# Redesigning a minibinder against SdhE, substitution by substitution

The surface this binder covers on SdhE, an FAD assembly factor from Gammaproteobacteria, is made of several helices, a loop and the C-terminal tail. It mixes hydrophobic side chains with arginines and acidic residues.

Target sequence: MSADADAELRRLRWRCRRGMRELDQLLLRYLDRCWAAADDAERSVFLRLLDSEDDRLWRWFMGREAPQDAQLAGLVARVLDLPP

Starting minibinder, 85 residues: NSDEEEEAFTLLLLWVAWRSHKLMKKYEGFASEEEIRRKFRELWEDLRRQFEGKVSESLLEEAREEFEGFLEFQLEVLREARRRQ

Here is the predicted structure of the unmutated complex.
């Protein structure tokens, strides 16, 4: 893995750490399990997900609000398909 | 201790999210709202029993409220989708 890719992954891990244990677990689980195999389109959607506010992320993952964007909704569902 | 309880509560909420999502995916295409509610009650009782004694009754109630919120929102989404067909 190149130094640039290593630096990018460390930055992404930092962005996944939201200070709420549940969100950290959901986001880091995706990064650990899916990011390496994800194509550029899926990776772009994940970066947009990381730009979302914590309270909205939580409501999406807990199924209390649907993302307005179908791509974000699909990615949220993919994260929820990953067992604890 | 509080660290063990916090870890148990985190795990409980992750199981709520994951199990509820899987249940809705399984039944949303054919089951009535009544059947889905019954399956959700069964799911909640199973999770509650697994975590009883590991988290306080107050935290169990918080998780139950998250579980109920998921169910009610998903049933509204389902009703909207069925109306469009």
């Amino acid at each position: 893995m190149s130094a640039d890719a290593d630096a990018e992954l460390r930055r992404l891990r930092w962005r996944c750490r939201r200070g709420m244990r549940e969100l950290d677990q959901l986001l880091l689980r995706y990064l650990d399990r899916c990011w390496a195999a994800a194509d550029d389109a899926e990776r772009s959607v994940f970066l947009r997900l990381l730009d979302s506010e914590d309270d909205r992320l939580w409501r999406w993952f807990m199924g209390r609000e649907a993302p307005q964007d179908a791509q974000l909704a699909g990615l949220v569902a993919r994260v929820l398909d990953l067992p604890p | 201790n509080s660290d063990e309880e916090e870890e148990a509560f985190t795990l409980l909420l992750l199981w709520v999210a994951w199990r509820s999502h899987k249940l809705m995916k399984k039944y949303e295409g054919f089951a009535s709202e009544e059947e889905i509610r019954r399956k959700f009650r069964e799911l909640w009782e199973d999770l509650r029993r697994q975590f009883e004694g590991k988290v306080s009754e107050s935290l169990l109630e918080e998780a139950r409220e998250e579980f109920e919120g998921f169910l009610e929102f998903q049933l509204e989404v389902l009703r909207e989708a069925r109306r469009r067909q």

At the start, binder helix 1 runs from target R21 and E22, past L26 and W58, to A77, L80, D81 and the tail. Binder helix 3 lies along target M62 to A66.

All structures and binding outcomes here are computed predictions, with nothing measured. Each variant is built on and compared with the baseline, meaning the best design so far.

## 1. W15E

The takeaway for W15E is that predicted binding improves. On helix 1, the tryptophan rests against target P84, the last residue of the tail, while glutamate only grazes it. Binder H21 also gains a hydrogen bond to the backbone of target A77. A charged side chain may suit this edge position better than a large ring. W15E enters the baseline.

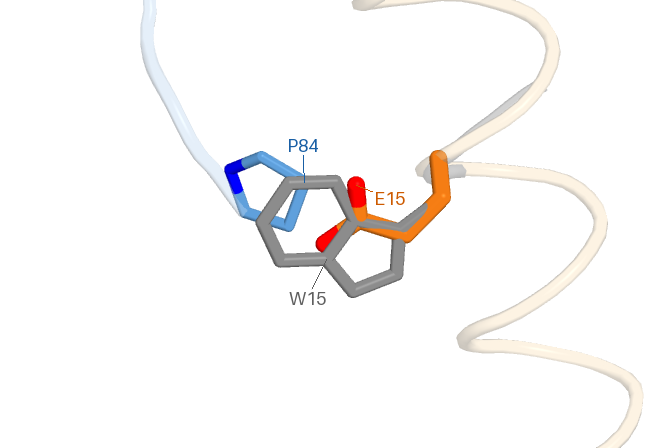
W15E beside target P84, with the old side chain in gray, the new one in orange and target residues in blue. In every panel, a dashed line is a polar contact in that particular model; the description keeps to bonds found in a majority of the models.

## 2. L13F

Predicted binding under L13F is severely impaired. On helix 1, phenylalanine keeps the leucine's contacts with target E22 and W58 and adds M62. Binder E15 settles against target P84, but binder T10 loses a hydrogen bond to target E22. In these surroundings, the larger ring may disturb its neighbours' fit. The baseline stays.

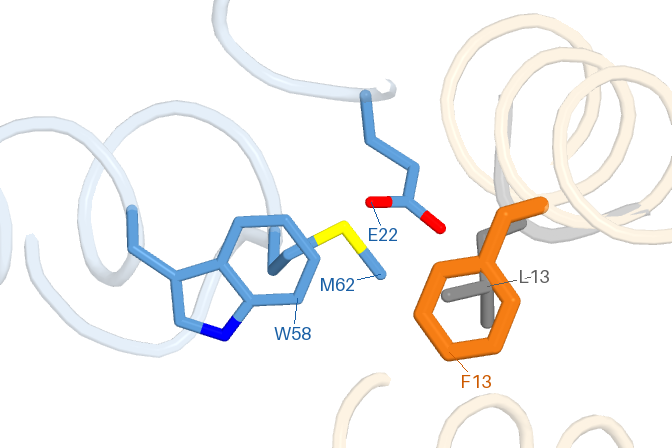
L13F with target E22, W58 and M62.

## 3. L14M

L14M gets a flag for a possible loss of predicted affinity. This helix 1 leucine lies against target E22, Q25, L26 and P84, and methionine keeps all but Q25. A branched side chain probably fills the spot better than a slender, flexible one. L14 remains.

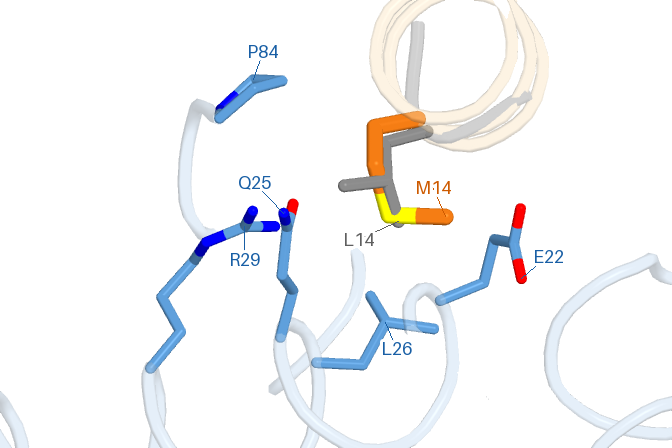
L14M among target E22, Q25, L26, R29 and P84.

## 4. L13G and E66G

In terms of predicted binding, L13G with E66G is a large step backward, and the binder cannot be placed reliably. In the baseline, L13 meets target E22 and W58, while E66 on helix 3 contacts target M62 and forms a salt bridge with R64. Glycine removes both side chains and may loosen both helices. Neither substitution is kept.

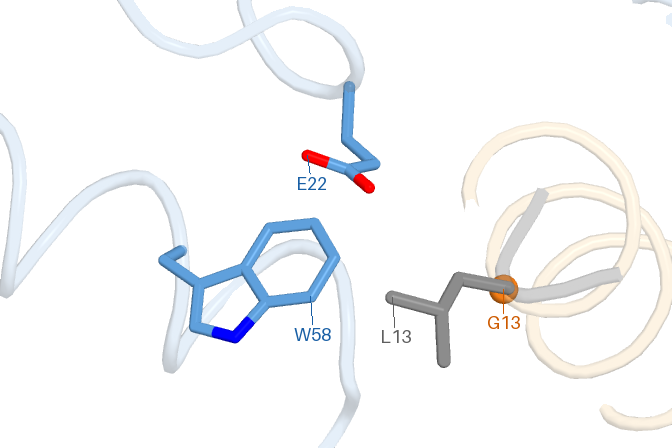
L13G with target E22 and W58, the variant overlaid on the baseline's pose.

## 5. T10E, A17L and F73H

With T10E, A17L and F73H, the modelled complex weakens sharply and has no dependable arrangement. Binder T10 sits against target R21 and E22, so a glutamate there could be repelled by E22. Leucine may crowd the space between binder A17 and target F61, M62 and L80. Histidine offers target G63 to E65 a more polar ring than binder F73 does. Any of these could be responsible, and all are dropped.

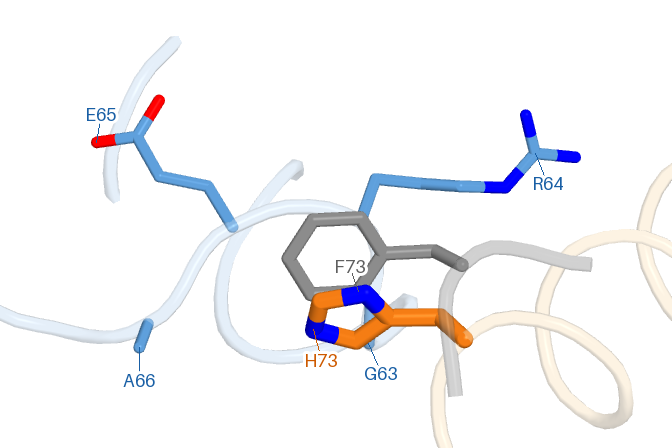
F73H beside target G63, R64, E65 and A66.

## 6. D3E, W18I and F70A

For D3E, W18I and F70A together, the takeaway is better predicted binding. Binder position 3 has no stable contact before or after. W18 leans on target P83 and P84, whereas I18 just brushes target R29 and L80. On helix 3, F70 covers target M62 and G63, while A70 only skims that stretch.

Binder A17 now rests on target M62, although binder T10 and H21 give up some contacts, including hydrogen bonds. Removing bulky rings may let the helices seat differently, but no single substitution can take the credit. All three enter the baseline.

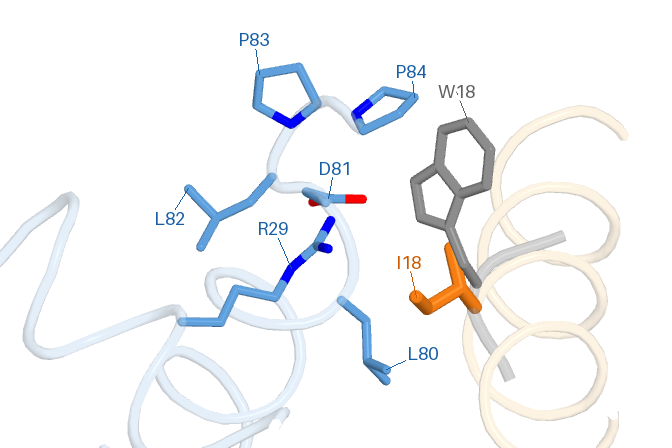
W18I with target R29 and L80 through P84.

## 7. H21F

Binding under H21F is predicted to be preserved. On helix 1, histidine contacts target A77 and L80 and hydrogen-bonds to D81. Phenylalanine cannot form that bond but lies against all three residues, so the added packing may compensate. The baseline keeps H21.

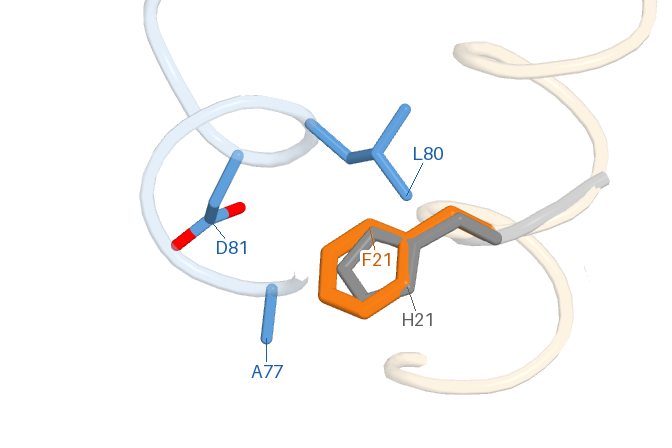
H21F against target A77, L80 and D81.

## 8. A70G and F73M

The flag on A70G with F73M is possibly no change in predicted affinity. Binder position 70 stays in light contact with target M62 to R64. The F73 ring covers target R64, E65 and A66, while methionine shifts to G63 and R64, and binder A17 loses target M62. The loop seems to accept either hydrophobic side chain. The baseline is unchanged.

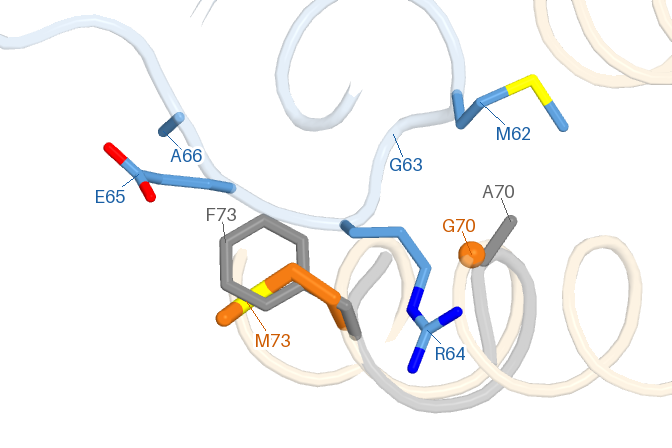
F73M and A70G along target M62 through A66.

## 9. Q74N

For predicted binding, Q74N is neither a gain nor a loss. Both amides on helix 3 make only glancing contact with target G63, so shortening the side chain probably gives up little. Q74 stays.

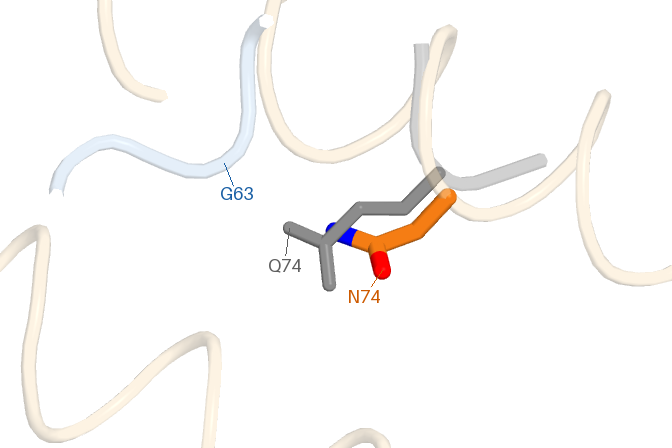
Q74N near target G63.

## 10. L14P and E66I

Owing to L14P and E66I, the predicted complex weakens greatly. Binder P14 keeps target E22 and L26 but loses Q25. Binder I66 makes a backbone hydrogen bond with target R64, but the salt bridge and the contact with target M62 are gone.

Elsewhere, binder I18 reaches target L26, and binder K22 bonds to the backbone of target L82 while approaching the like-charged target R29. Proline within a helix and the lost charge pair are both plausible causes. The variant is set aside.

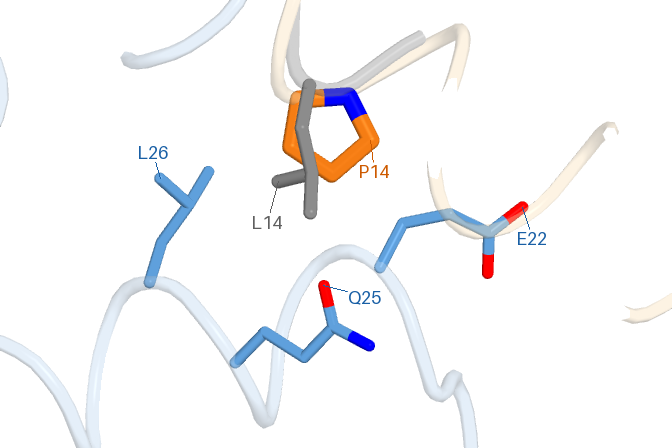
L14P with target E22, Q25 and L26.

## 11. L13V, V16Y and I18Q

The takeaway for L13V, V16Y and I18Q is that predicted binding deteriorates badly. Binder V13 keeps target E22 and W58 and adds M62, which binder position 16 touches as either valine or tyrosine. Binder Q18 gains hydrogen bonds to target R29 and the backbones of L80 and L82.

Binder A17 and E66 lose target M62, however, while binder F67 picks it up. Rearranged packing there may outweigh the new hydrogen bonds, though the contacts do not settle it. Nothing is carried forward.

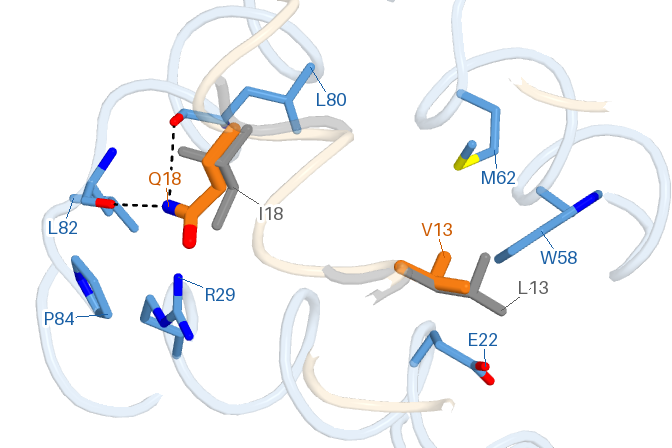
L13V and I18Q with target E22, R29, W58, M62, L80, L82 and P84.

## 12. V16E, K25Y and G69R

Under V16E, K25Y and G69R, predicted binding is heavily impaired, and no trustworthy placement emerges. V16E puts a charge where valine meets the hydrophobic target M62. K25Y removes a salt bridge with target D81, and G69R brings a positive charge near target R64. Each looks unfavorable, but their effects cannot be separated. The baseline stands.

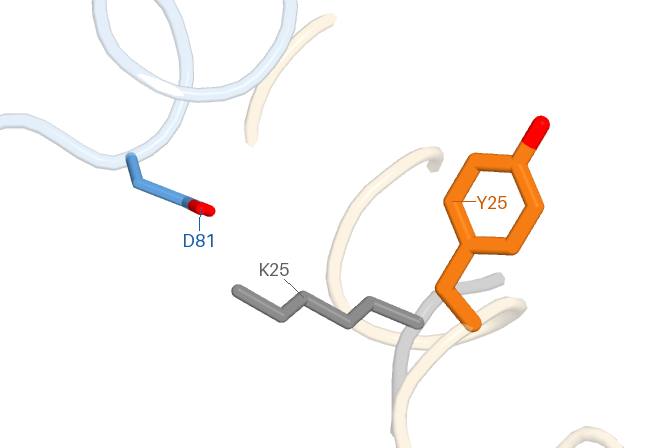
K25Y near target D81, the variant overlaid on the baseline's pose.

## 13. L13G and A70Y

In predicted binding, L13G with A70Y falls far behind the baseline, and the binder's position becomes uncertain. Glycine again removes the side chain facing target E22 and W58, while tyrosine adds bulk beside target M62 to R64. Both variants containing L13G fare badly, which casts suspicion on it without isolating it. Neither substitution is kept.

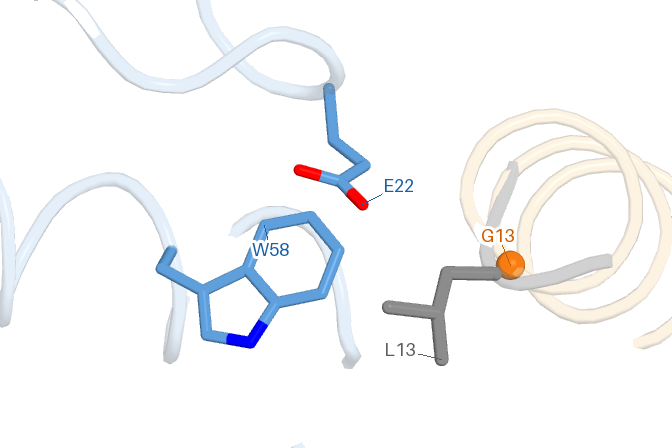
L13G with target E22 and W58, this variant superimposed on the baseline's pose.

## 14. K22Q

With K22Q, the modelled complex stays about as strong as before. On helix 1, lysine lies against target D81, whereas glutamine only brushes L80, D81 and L82. A positive charge seems dispensable here, perhaps because binder K25 already pairs with target D81. The baseline keeps K22.

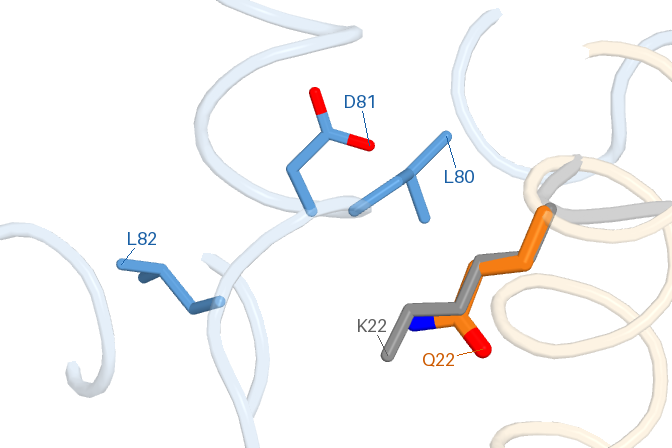
K22Q beside target L80, D81 and L82.

## 15. L13Y and L14A

The takeaway for L13Y with L14A is a steep fall in predicted binding, with no reliable pose to inspect. Alanine removes most of the side chain covering target E22, Q25 and L26. Tyrosine brings a ring and a hydroxyl to the spot by target E22 and W58. Either could be costly, and both are dropped.

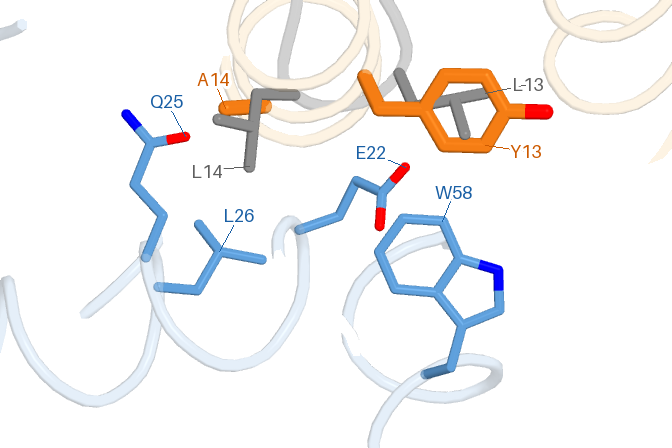
L13Y and L14A with target E22, Q25, L26 and W58.

## 16. F9Q and L13F

F9Q with L13F gets a flag for a possible gain in predicted affinity. Binder position 9 only grazes target E22 either way. Binder F13 contacts target E22 and W58, as leucine does, and binder A70 settles onto target G63.

L13F alone fares far worse in variant 2, where its ring also presses on target M62. Here F9Q accompanies it, and D3E, W18I and F70A are already present. Removing other large rings may give F13 room, though the contacts do not establish that. Both substitutions enter the baseline.

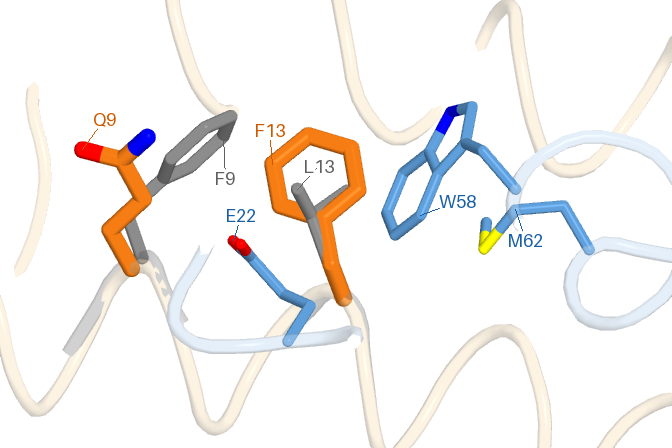
L13F and F9Q with target E22, W58 and M62.

## 17. H21Y, K25Q and Q74S

In terms of predicted binding, H21Y, K25Q and Q74S together are a big step backward. Binder Y21 lies against target A77, L80 and D81 but lacks histidine's hydrogen bond to D81. Binder Q25 loses the salt bridge to that same aspartate, and binder S74 makes no lasting contact. Binder L14 also loses target E22, and binder K22 loses target D81.

Since H21F is tolerated, the lost salt bridge is a leading suspect, although it is not isolated. The baseline stays.

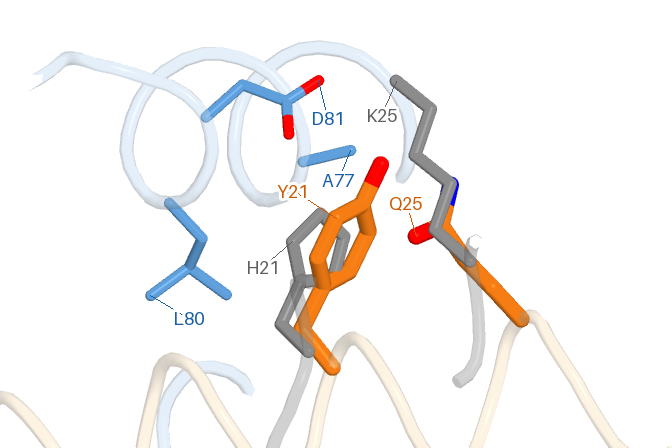
H21Y and K25Q with target A77, L80 and D81.

## 18. K22Y

Owing to K22Y, the predicted complex weakens. Lysine contacts target D81 and hydrogen-bonds to the backbone of target L82. Tyrosine keeps the contact but bonds to the backbone of D81 instead. Binder Q74 gains a hydrogen bond to the backbone of target G63, yet binder K25 loses its close fit against target D81, suggesting that the ring disturbs its neighbour. K22 remains.

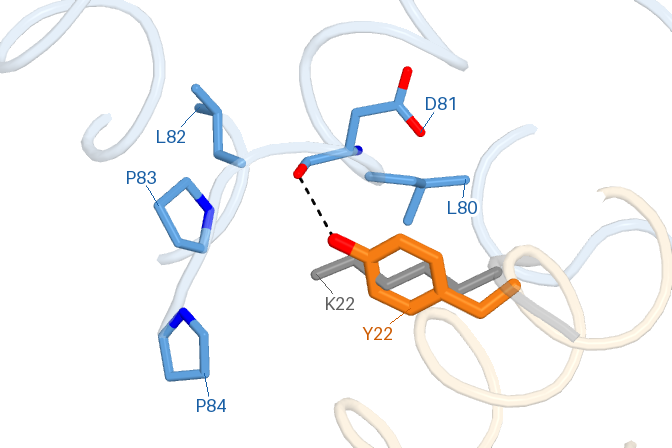
K22Y beside target L80 through P84.

## The final design

The best design is variant 16, which carries D3E, F9Q, L13F, W15E, W18I and F70A. Its predicted binding is far better than the starting design's, and its interface is modelled with confidence.

Final sequence: NSEEEEEAQTLLFLEVAIRSHKLMKKYEGFASEEEIRRKFRELWEDLRRQFEGKVSESLLEEAREEFEGALEFQLEVLREARRRQ

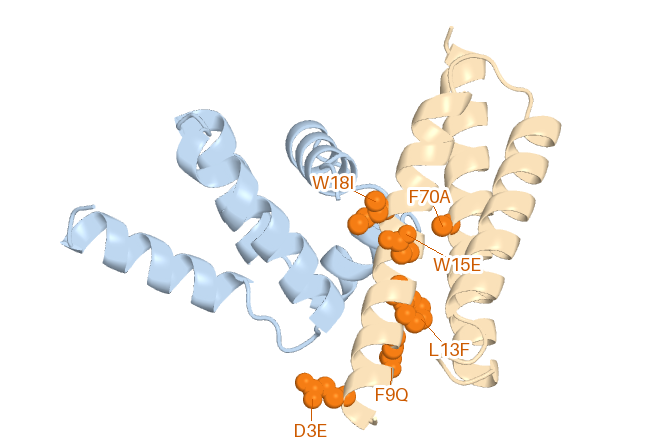
The whole final complex, with the target in pale blue, the binder in pale orange and side chains that differ from the start as orange spheres.

## What SdhE wants from a binder

The predictions favor a hydrophobic centre on helix 1. Binder position 14 does best as leucine against target E22, Q25 and L26, where even methionine is worse. Binder position 13 suits leucine or, in suitable surroundings, phenylalanine against target E22 and W58. Binder V16 and A17 give target M62 small nonpolar partners.

Around that centre, the favored design matches charges: binder E6 with target R21, binder E66 with target R64, and binder K25 with target D81. None of these pairs is tested alone. Binder T10 lies against target R21 and E22, and binder F73 covers the loop, where methionine is tolerated alongside A70G. Binder position 21 accepts histidine or phenylalanine, and position 22 accepts lysine or glutamine but does worse with tyrosine.

The predictions also favor smaller or more polar residues over the starting rings at binder positions 9, 15, 18 and 70, although only W15E is isolated. They disfavor combinations that put glycine at 13, put proline or alanine at 14, replace V16 with a bulky or charged residue, or remove the salt bridges to target R64 or D81.